Q: What chemical problem does this site pose for a nanobody?

A: The target, a KTSC domain-containing protein from Betaproteobacteria, offers oily helix side chains beside an exposed strand edge, flanked by lysines and arginines. A binder has to cover the grease while satisfying the polar groups around it. All structures and binding changes here are predictions, not measurements.

Q: The target sequence is: MTVRTFTTGRLRKADYDPASRQLDLHFDGGTVLAYAHVPEEVFRRLCTAPNAATYWEDRIAEEYPKARPRKPGAEGAGGKTLRDLFGGEDEPGTGNP

The starting nanobody is: QVQLVESGGGSVQPGGSLRLSCVVSGYTSGINDIGWFRQVPGKGLEWVSGIEIRDGNTYYADSVKGRFTISQDNAKNTVYLQMNSLKPEDTAMYYCAALEIDHGGYGYTLYWGKGTQVTVSS

Predicted structure:
């Protein structure tokens, strides 16, 4: 499983790409942060943590270098425009305004 | 804080035109582009169009190319979406959105307006 949603706390979704080892985190309020070189085991622990936002603060935020966020659920380099992040005929982002 | 206020929605017959406006306040130097999304009840959001604030480059989803035109008026801090040749399938709630890129490009924040309804029916 490479995408996990969370129902409580400020961290709402984790999108992990095992091939690149990049972890994109979606927060309430519309902010997305990404981290490079994240082992798959760390993603699994985030997904099963009793409080995912606390796990992120304690184990991820200062441990791994930042990266540019990707299209949700996609591989490849992230972009800096709405077209790059959300363009296409498929489902845009999370769909939550 | 970035705030977005849409206006210009309404009801029109097929083939008609509407112009949506998005007044933007609280601009930051990190705002990269502003654009439009739309949502039909029970479906996900669909990206429609965007404009890069600094370069003026415009982008469109395939479903609206040739019919919709996005533009900006920097003196009024306003982004417009001119919608021509409207079809029933264009019926949706239209949202303005602004994409803020974090310093160095390592994150983003997406700000949303509250939406304006567009209805195309006879």
């Amino acid at each position: 499983m490479t995408v996990r949603t969370f129902t409580t706390g400020r961290l709402r979704k984790a999108d992990y790409d095992p091939a690149s080892r990049q972890l994109d985190l979606h927060f309430d309020g519309g902010t997305v942060l990404a981290y490079a070189h994240v082992p798959e085991e760390v993603f699994r622990r985030l997904c099963t943590a009793p409080n995912a936002a606390t796990y992120w603060e304690d184990r991820i935020a200062e441990e791994y270098p930042k990266a540019r966020p990707r299209k949700p659920g996609a591989e490849g380099a992230g972009g800096k425009t709405l077209r790059d992040l959300f363009g296409g005929e498929d489902e845009p982002g999370t769909g939550n305004p | 804080q970035v705030q977005l206020v849409e206006s210009g929605g309404g009801s029109v017959q097929p083939g008609g035109s509407l112009r949506l406006s998005c007044v933007v306040s609280g601009y930051t130097s990190g705002i990269n582009d502003i654009g439009w999304f739309r949502q039909v009840p029970g479906k996900g959001l669909e990206w429609v169009s965007g404009i890069e604030i600094r370069d003026g480059n415009t982008y469109y989803a395939d479903s609206v190319k040739g019919r919709f035109t996005i533009s900006q008026d920097n003196a009024k801090n306003t982004v417009y979406l001119q919608m021509n040749s409207l079809k029933p399938e264009d019926t949706a709630m239209y949202y303005c959105a602004a994409l803020e890129i974090d310093h160095g490009g390592y994150g983003y924040t997406l700000y949303w307006g509250k939406g304006t309804q567009v209805t195309v029916s006879s």

Numbering runs sequentially along each chain, with no antibody scheme. Mutations are always in the binder, and each variant is compared with the baseline, the best design so far. Is L99H with Y106L an upgrade?

A: In CDR3, L99 rests against the target's T81, L82 and L85, and Y106 against its K66 and A67. No, the pair is a predicted downgrade, with no reliable pose. Polar histidine may suit that oily patch poorly, though either mutation could be responsible.

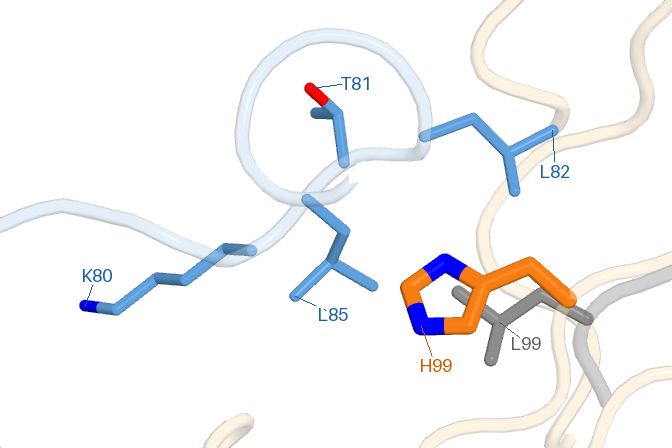
L99H beside target K80, T81, L82 and L85, with the old side chain gray, the new one orange and the target blue. Throughout, dashed lines are the polar contacts of just the one model drawn; the discussion ignores those that don't recur across predictions.

Q: Tighter or looser binding after D33V and L110K?

A: D33 in CDR1 touches target T81 and L82, hydrogen bonding to L82's backbone. L110 in CDR3 pairs backbones with target G30 and leans on F86. Much looser, by prediction, and no pose is dependable. Valine has no side-chain hydrogen bond to offer, and lysine probably brings charge to a hydrophobic spot.

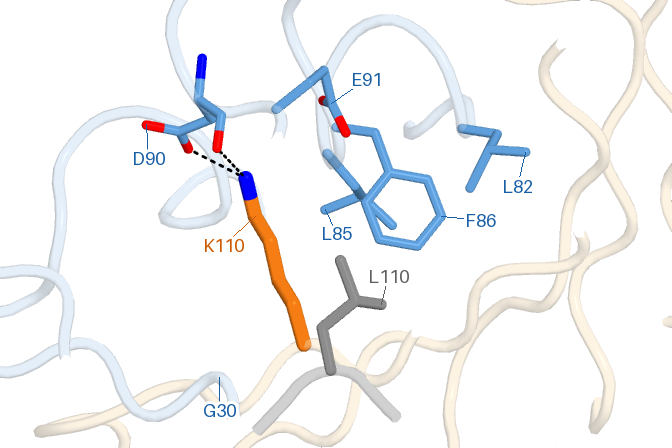
L110K with target G30, L82, L85 and F86.

Q: What verdict would you give D102L with Y106L?

A: D102 in CDR3 has no lasting contact, while Y106 meets target K66 and A67. Strongly favourable; predicted binding goes up, and this becomes the baseline. L102 grazes target T31 and L33, and L106 adds R68 to its contacts. Binder H103 now meets target K66, and G104's backbone hydrogen bonds to target K80. The loop may settle better, with leucine lying along the greasy stems of basic side chains. Y106L's presence here casts suspicion on L99H earlier, but neither leucine earns sole credit.

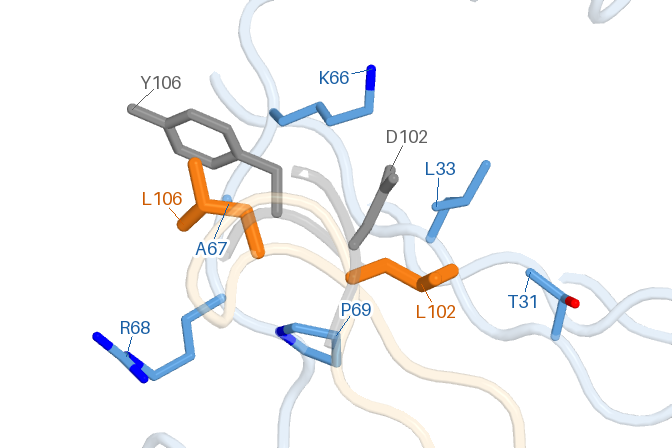
Y106L and D102L with target T31, L33, K66, A67 and R68.

Q: Is I34L with Y59H an upgrade?

A: I34 in CDR1 just brushes target L82, and Y59 in CDR2 lies against target R83. No, a predicted downgrade. L34 still brushes L82, and H59 keeps the R83 contact and adds a hydrogen bond, but binder G104 loses its bond to target K80. That loss may outweigh the gain; the contacts don't show why it happens.

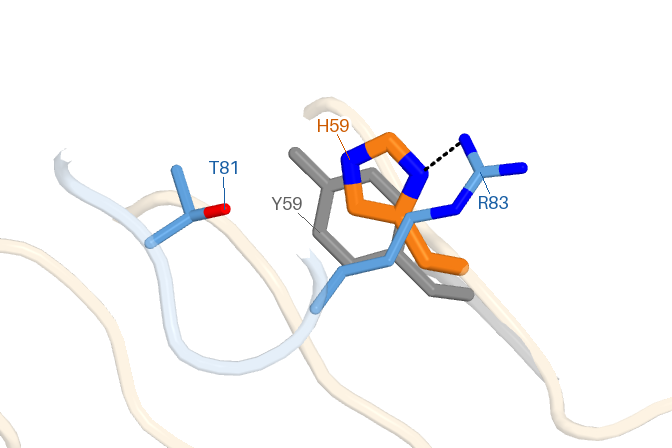
Y59H with target T81 and R83.

Q: Tighter or looser after L106T and L110G?

A: L106 covers target K66 through R68, and L110 meets target G30 and F86. The prediction is far looser, without a trustworthy pose. Both mutations remove hydrophobic surface, and glycine may make the backbone pairing with G30 too floppy.

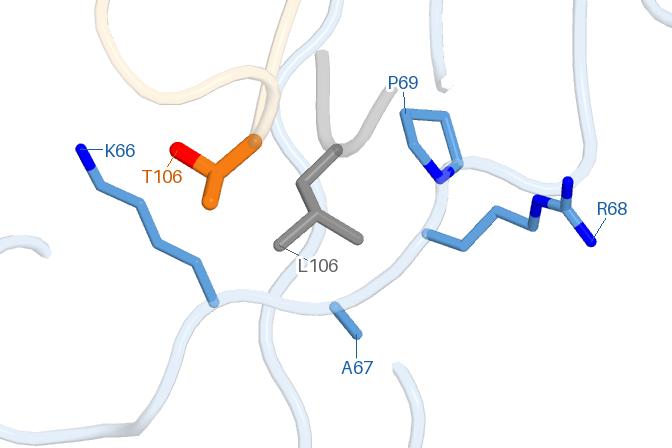
L106T with target K66, A67, R68 and P69.

Q: What is the verdict on E52Q with T109R?

A: E52 in CDR2 only skims target T81. T109 in CDR3 nestles against target G30 and T31, hydrogen bonding to T31. Very unfavourable; predicted binding goes down and the placement is uncertain. Long, charged arginine seems the likelier culprit, since it replaces a compact strand-favouring residue.

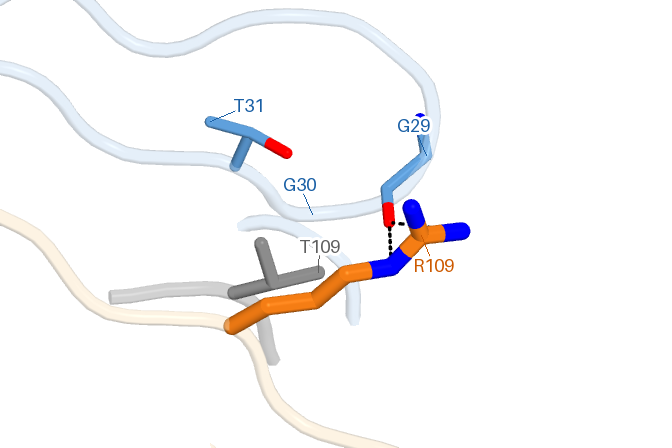
T109R with target G29, G30 and T31.

Q: Are L99S and Y108S an upgrade?

A: L99 sits against target T81, L82 and L85. Y108 in CDR3 pairs backbones with target V32 and touches V32, P69, L85 and F86. No, a large predicted downgrade, with no convincing pose. Two serines probably leave much of the hydrophobic patch uncovered.

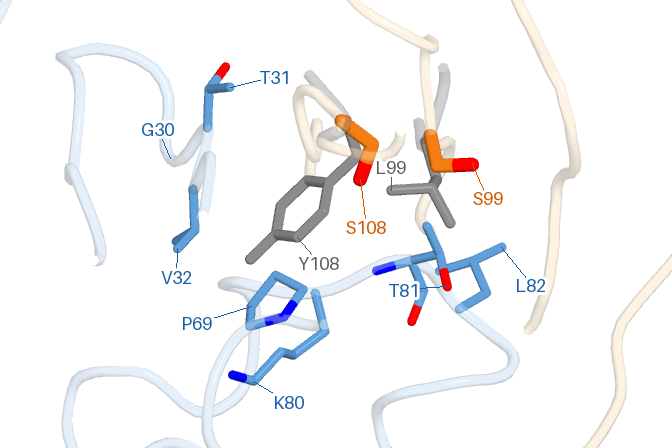
Y108S and L99S with target V32, P69, T81 and L82.

Q: Tighter or looser with I34H and G105N?

A: I34 grazes target L82, and G105 in CDR3 lightly touches target R68, P69 and K80. Far looser, as modelled. The binder shifts: H34 still grazes L82, but N105 brushes only R68. Binder H103 leaves target K66, and G104 loses its bond to target K80. The loop may need glycine's freedom to turn, or histidine may disturb the nanobody's core.

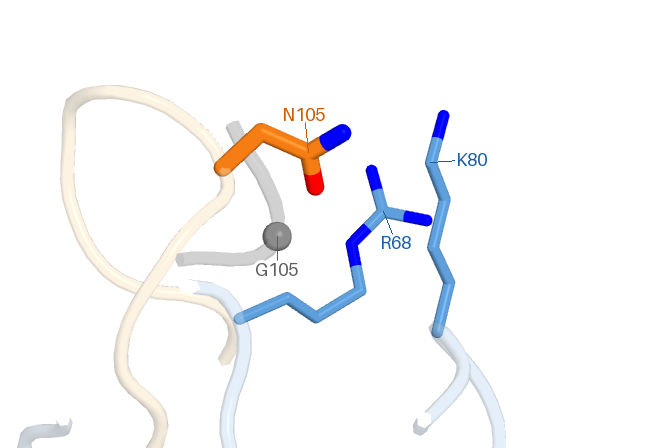
G105N with target R68 and K80.

Q: How would you judge L102S with H103D?

A: L102 skims target T31 and L33, and H103 rests on target K66. Strongly unfavourable; computed binding falls. Neither new residue holds a contact, and binder G104's bond to target K80 disappears. Aspartate forms no lasting salt bridge with K66, so perhaps these small polar residues prefer water and let the loop drift.

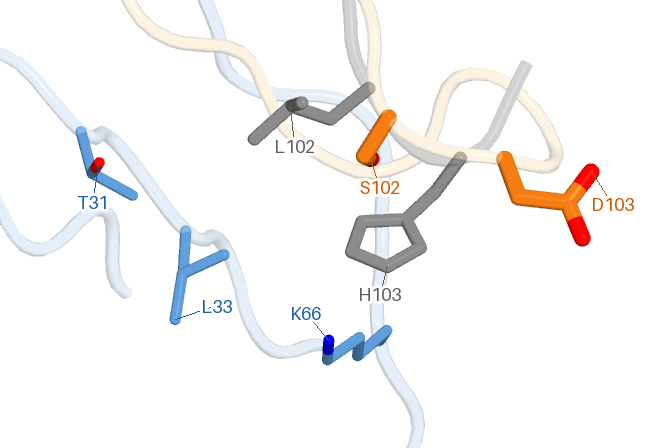
H103D and L102S with target T31, L33 and K66.

Q: Is G105R with L110H an upgrade?

A: G105 lies lightly against target R68, P69 and K80, and L110 meets target G30 and F86. No, a steep predicted downgrade, and the pose is unresolved. Arginine would add bulk and positive charge among basic residues, while histidine may be too polar beside F86.

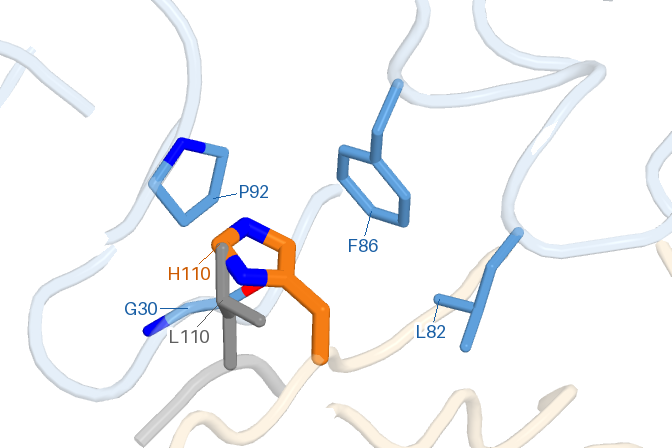
L110H with target G30, L82 and F86.

Q: Tighter or looser after N32D and T109E?

A: N32 in CDR1 hydrogen bonds to the backbone of target K80, and T109 bonds to target T31. Much looser is the prediction, with no secure placement. Aspartate loses asparagine's ability to donate a hydrogen bond, and glutamate may fit the strand edge poorly.

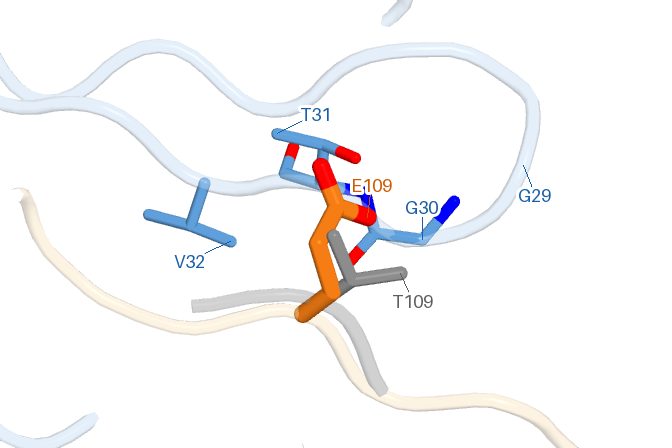
T109E, overlaid on the baseline pose, with target G29 through V32.

Q: What verdict for H103W and Y108M?

A: H103 touches target K66, while Y108 spans target V32, P69, L85 and F86. Very unfavourable; modelled binding drops and no clear pose emerges. Methionine is oily but may lack the ring shape needed here, and tryptophan could crowd the loop.

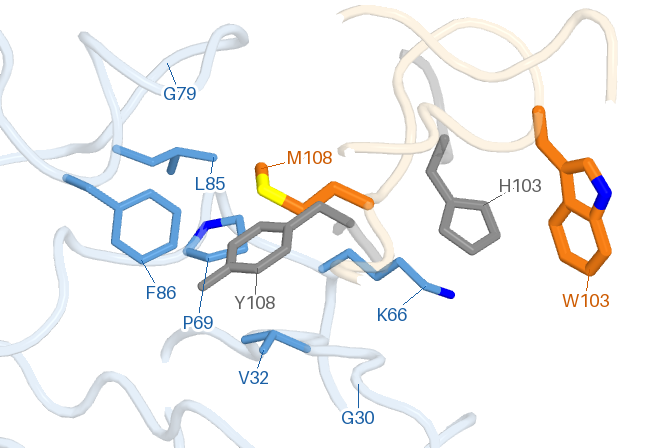
Y108M and H103W, overlaid on the baseline pose, with target V32, K66, P69, L85 and F86.

Q: Is I34W with T109N an upgrade?

A: I34 hardly reaches target L82, and T109 lies against target G30 and T31. No, a large predicted downgrade, lacking a reliable pose. Tryptophan may overfill the nanobody's interior. Asparagine can hydrogen bond, but lacks threonine's branched, strand-friendly shape.

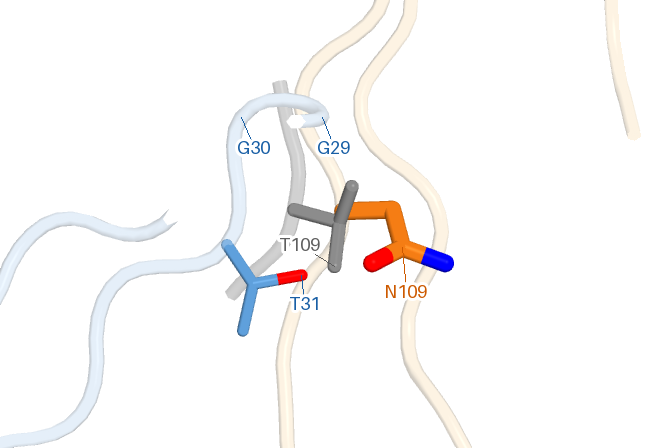
T109N, overlaid on the baseline pose, with target G29, G30 and T31.

Q: Tighter or looser after I101L and L110A?

A: I101 in CDR3 leans on target K80, and L110 meets target G30 and F86. Tighter, by prediction, so both mutations join the baseline. L101 and A110 keep those contacts, including the backbone bond, while the pose shifts. Binder A97 now reaches target L82, and framework W112 reaches target F86, which framework W47 leaves. Alanine may let the helix settle closer while avoiding glycine's floppiness and the polarity of lysine or histidine, but I101L could contribute too.

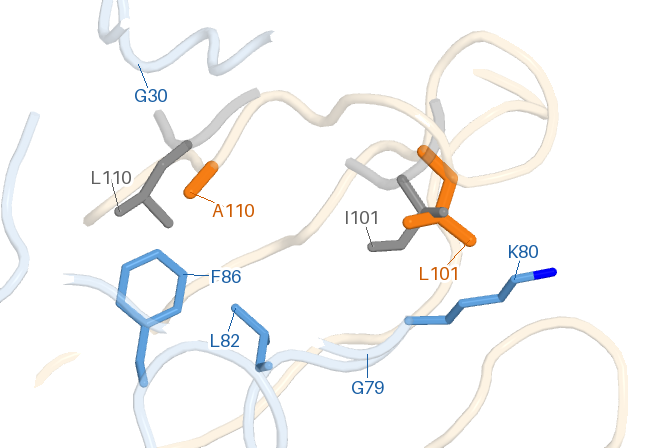
L110A and I101L with target G30, K80, L82 and F86.

Q: What is your verdict on L101V with G105I?

A: L101 lies against target K80, and G105 just brushes target R68, P69 and K80. Strongly unfavourable; predicted binding goes down, with the pose in doubt. Valine may be too short, and isoleucine may obstruct the turn, consistent with the other replacements of G105.

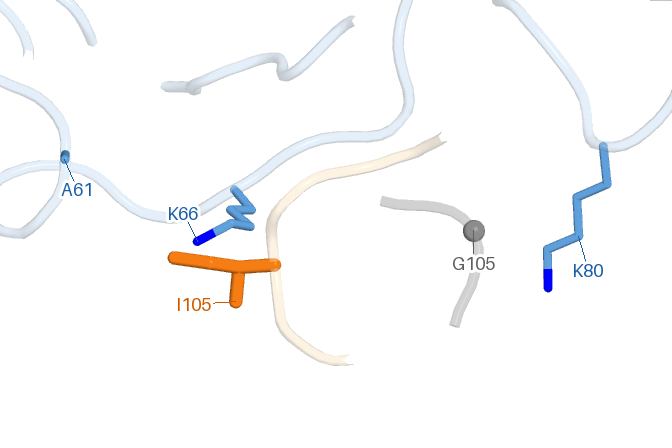
G105I, overlaid on the baseline pose, with target A61, K66 and K80.

Q: Is A97N with L99F an upgrade?

A: A97 in CDR3 touches target L82, and L99 meets target T81, L82 and L85. No, a major predicted downgrade. N97 holds no contact, and the pose moves so that F99 meets target K71 and P72. Binder D33 gains a salt bridge to K71, F37 touches P72, and Y108 bonds to the backbone of target R70. However, binder N32 and D33 lose their bonds to the target's backbone, and D33 leaves T81. Added bulk and polarity probably displace the helix, and the new contacts don't compensate.

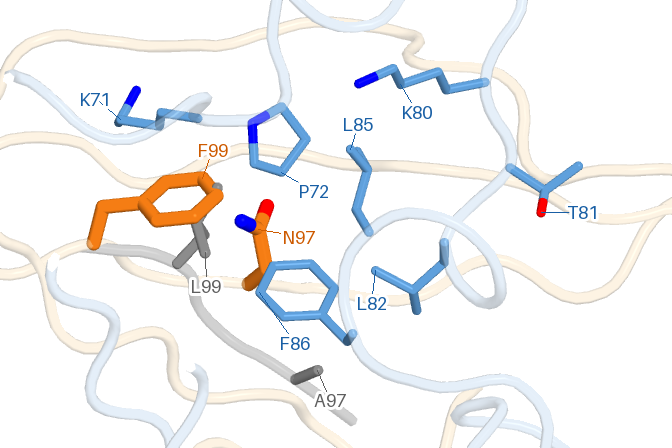
L99F and A97N with target K71, P72, T81, L82 and L85.

Q: Which design comes out best?

A: The one carrying I101L, D102L, Y106L and L110A. It is predicted to bind far better than the start, with a confidently modelled interface.

Its sequence is: QVQLVESGGGSVQPGGSLRLSCVVSGYTSGINDIGWFRQVPGKGLEWVSGIEIRDGNTYYADSVKGRFTISQDNAKNTVYLQMNSLKPEDTAMYYCAALELLHGGLGYTAYWGKGTQVTVSS

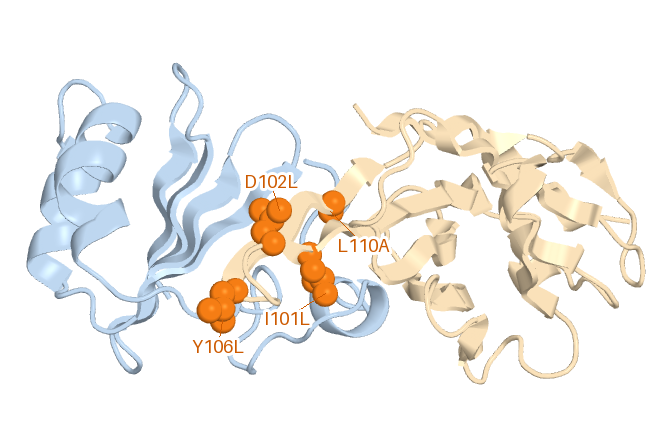
The final complex, with the target pale blue, the binder pale orange and side chains that differ from the start as orange spheres.

Q: What does this target want from a binder?

A: The predictions favour a fitted hydrophobic surface around the target's L82, L85 and F86: leucine at binder position 99, tyrosine at 108, and small alanines at 97 and 110, supported by framework F37 and W112. Binder residues 108 and 110 pair backbones with target V32 and G30, while threonine at 109 bonds to target T31. Binder N32 and D33 hold the target's backbone at K80 and L82.

Along the basic flank, they favour leucines at binder positions 101 and 106, histidine at 103, and glycines at 104 and 105, with leucine at neighbouring 102 and isoleucine retained at 34.

They disfavour polar groups against the oily patch, extra bulk at 97, 99 or 105, glycine at 110, and replacing T109 or Y108. Adding charge to match the flanking lysines brings no predicted gain in these variants. Because the mutations come in pairs, each single-position preference remains an inference.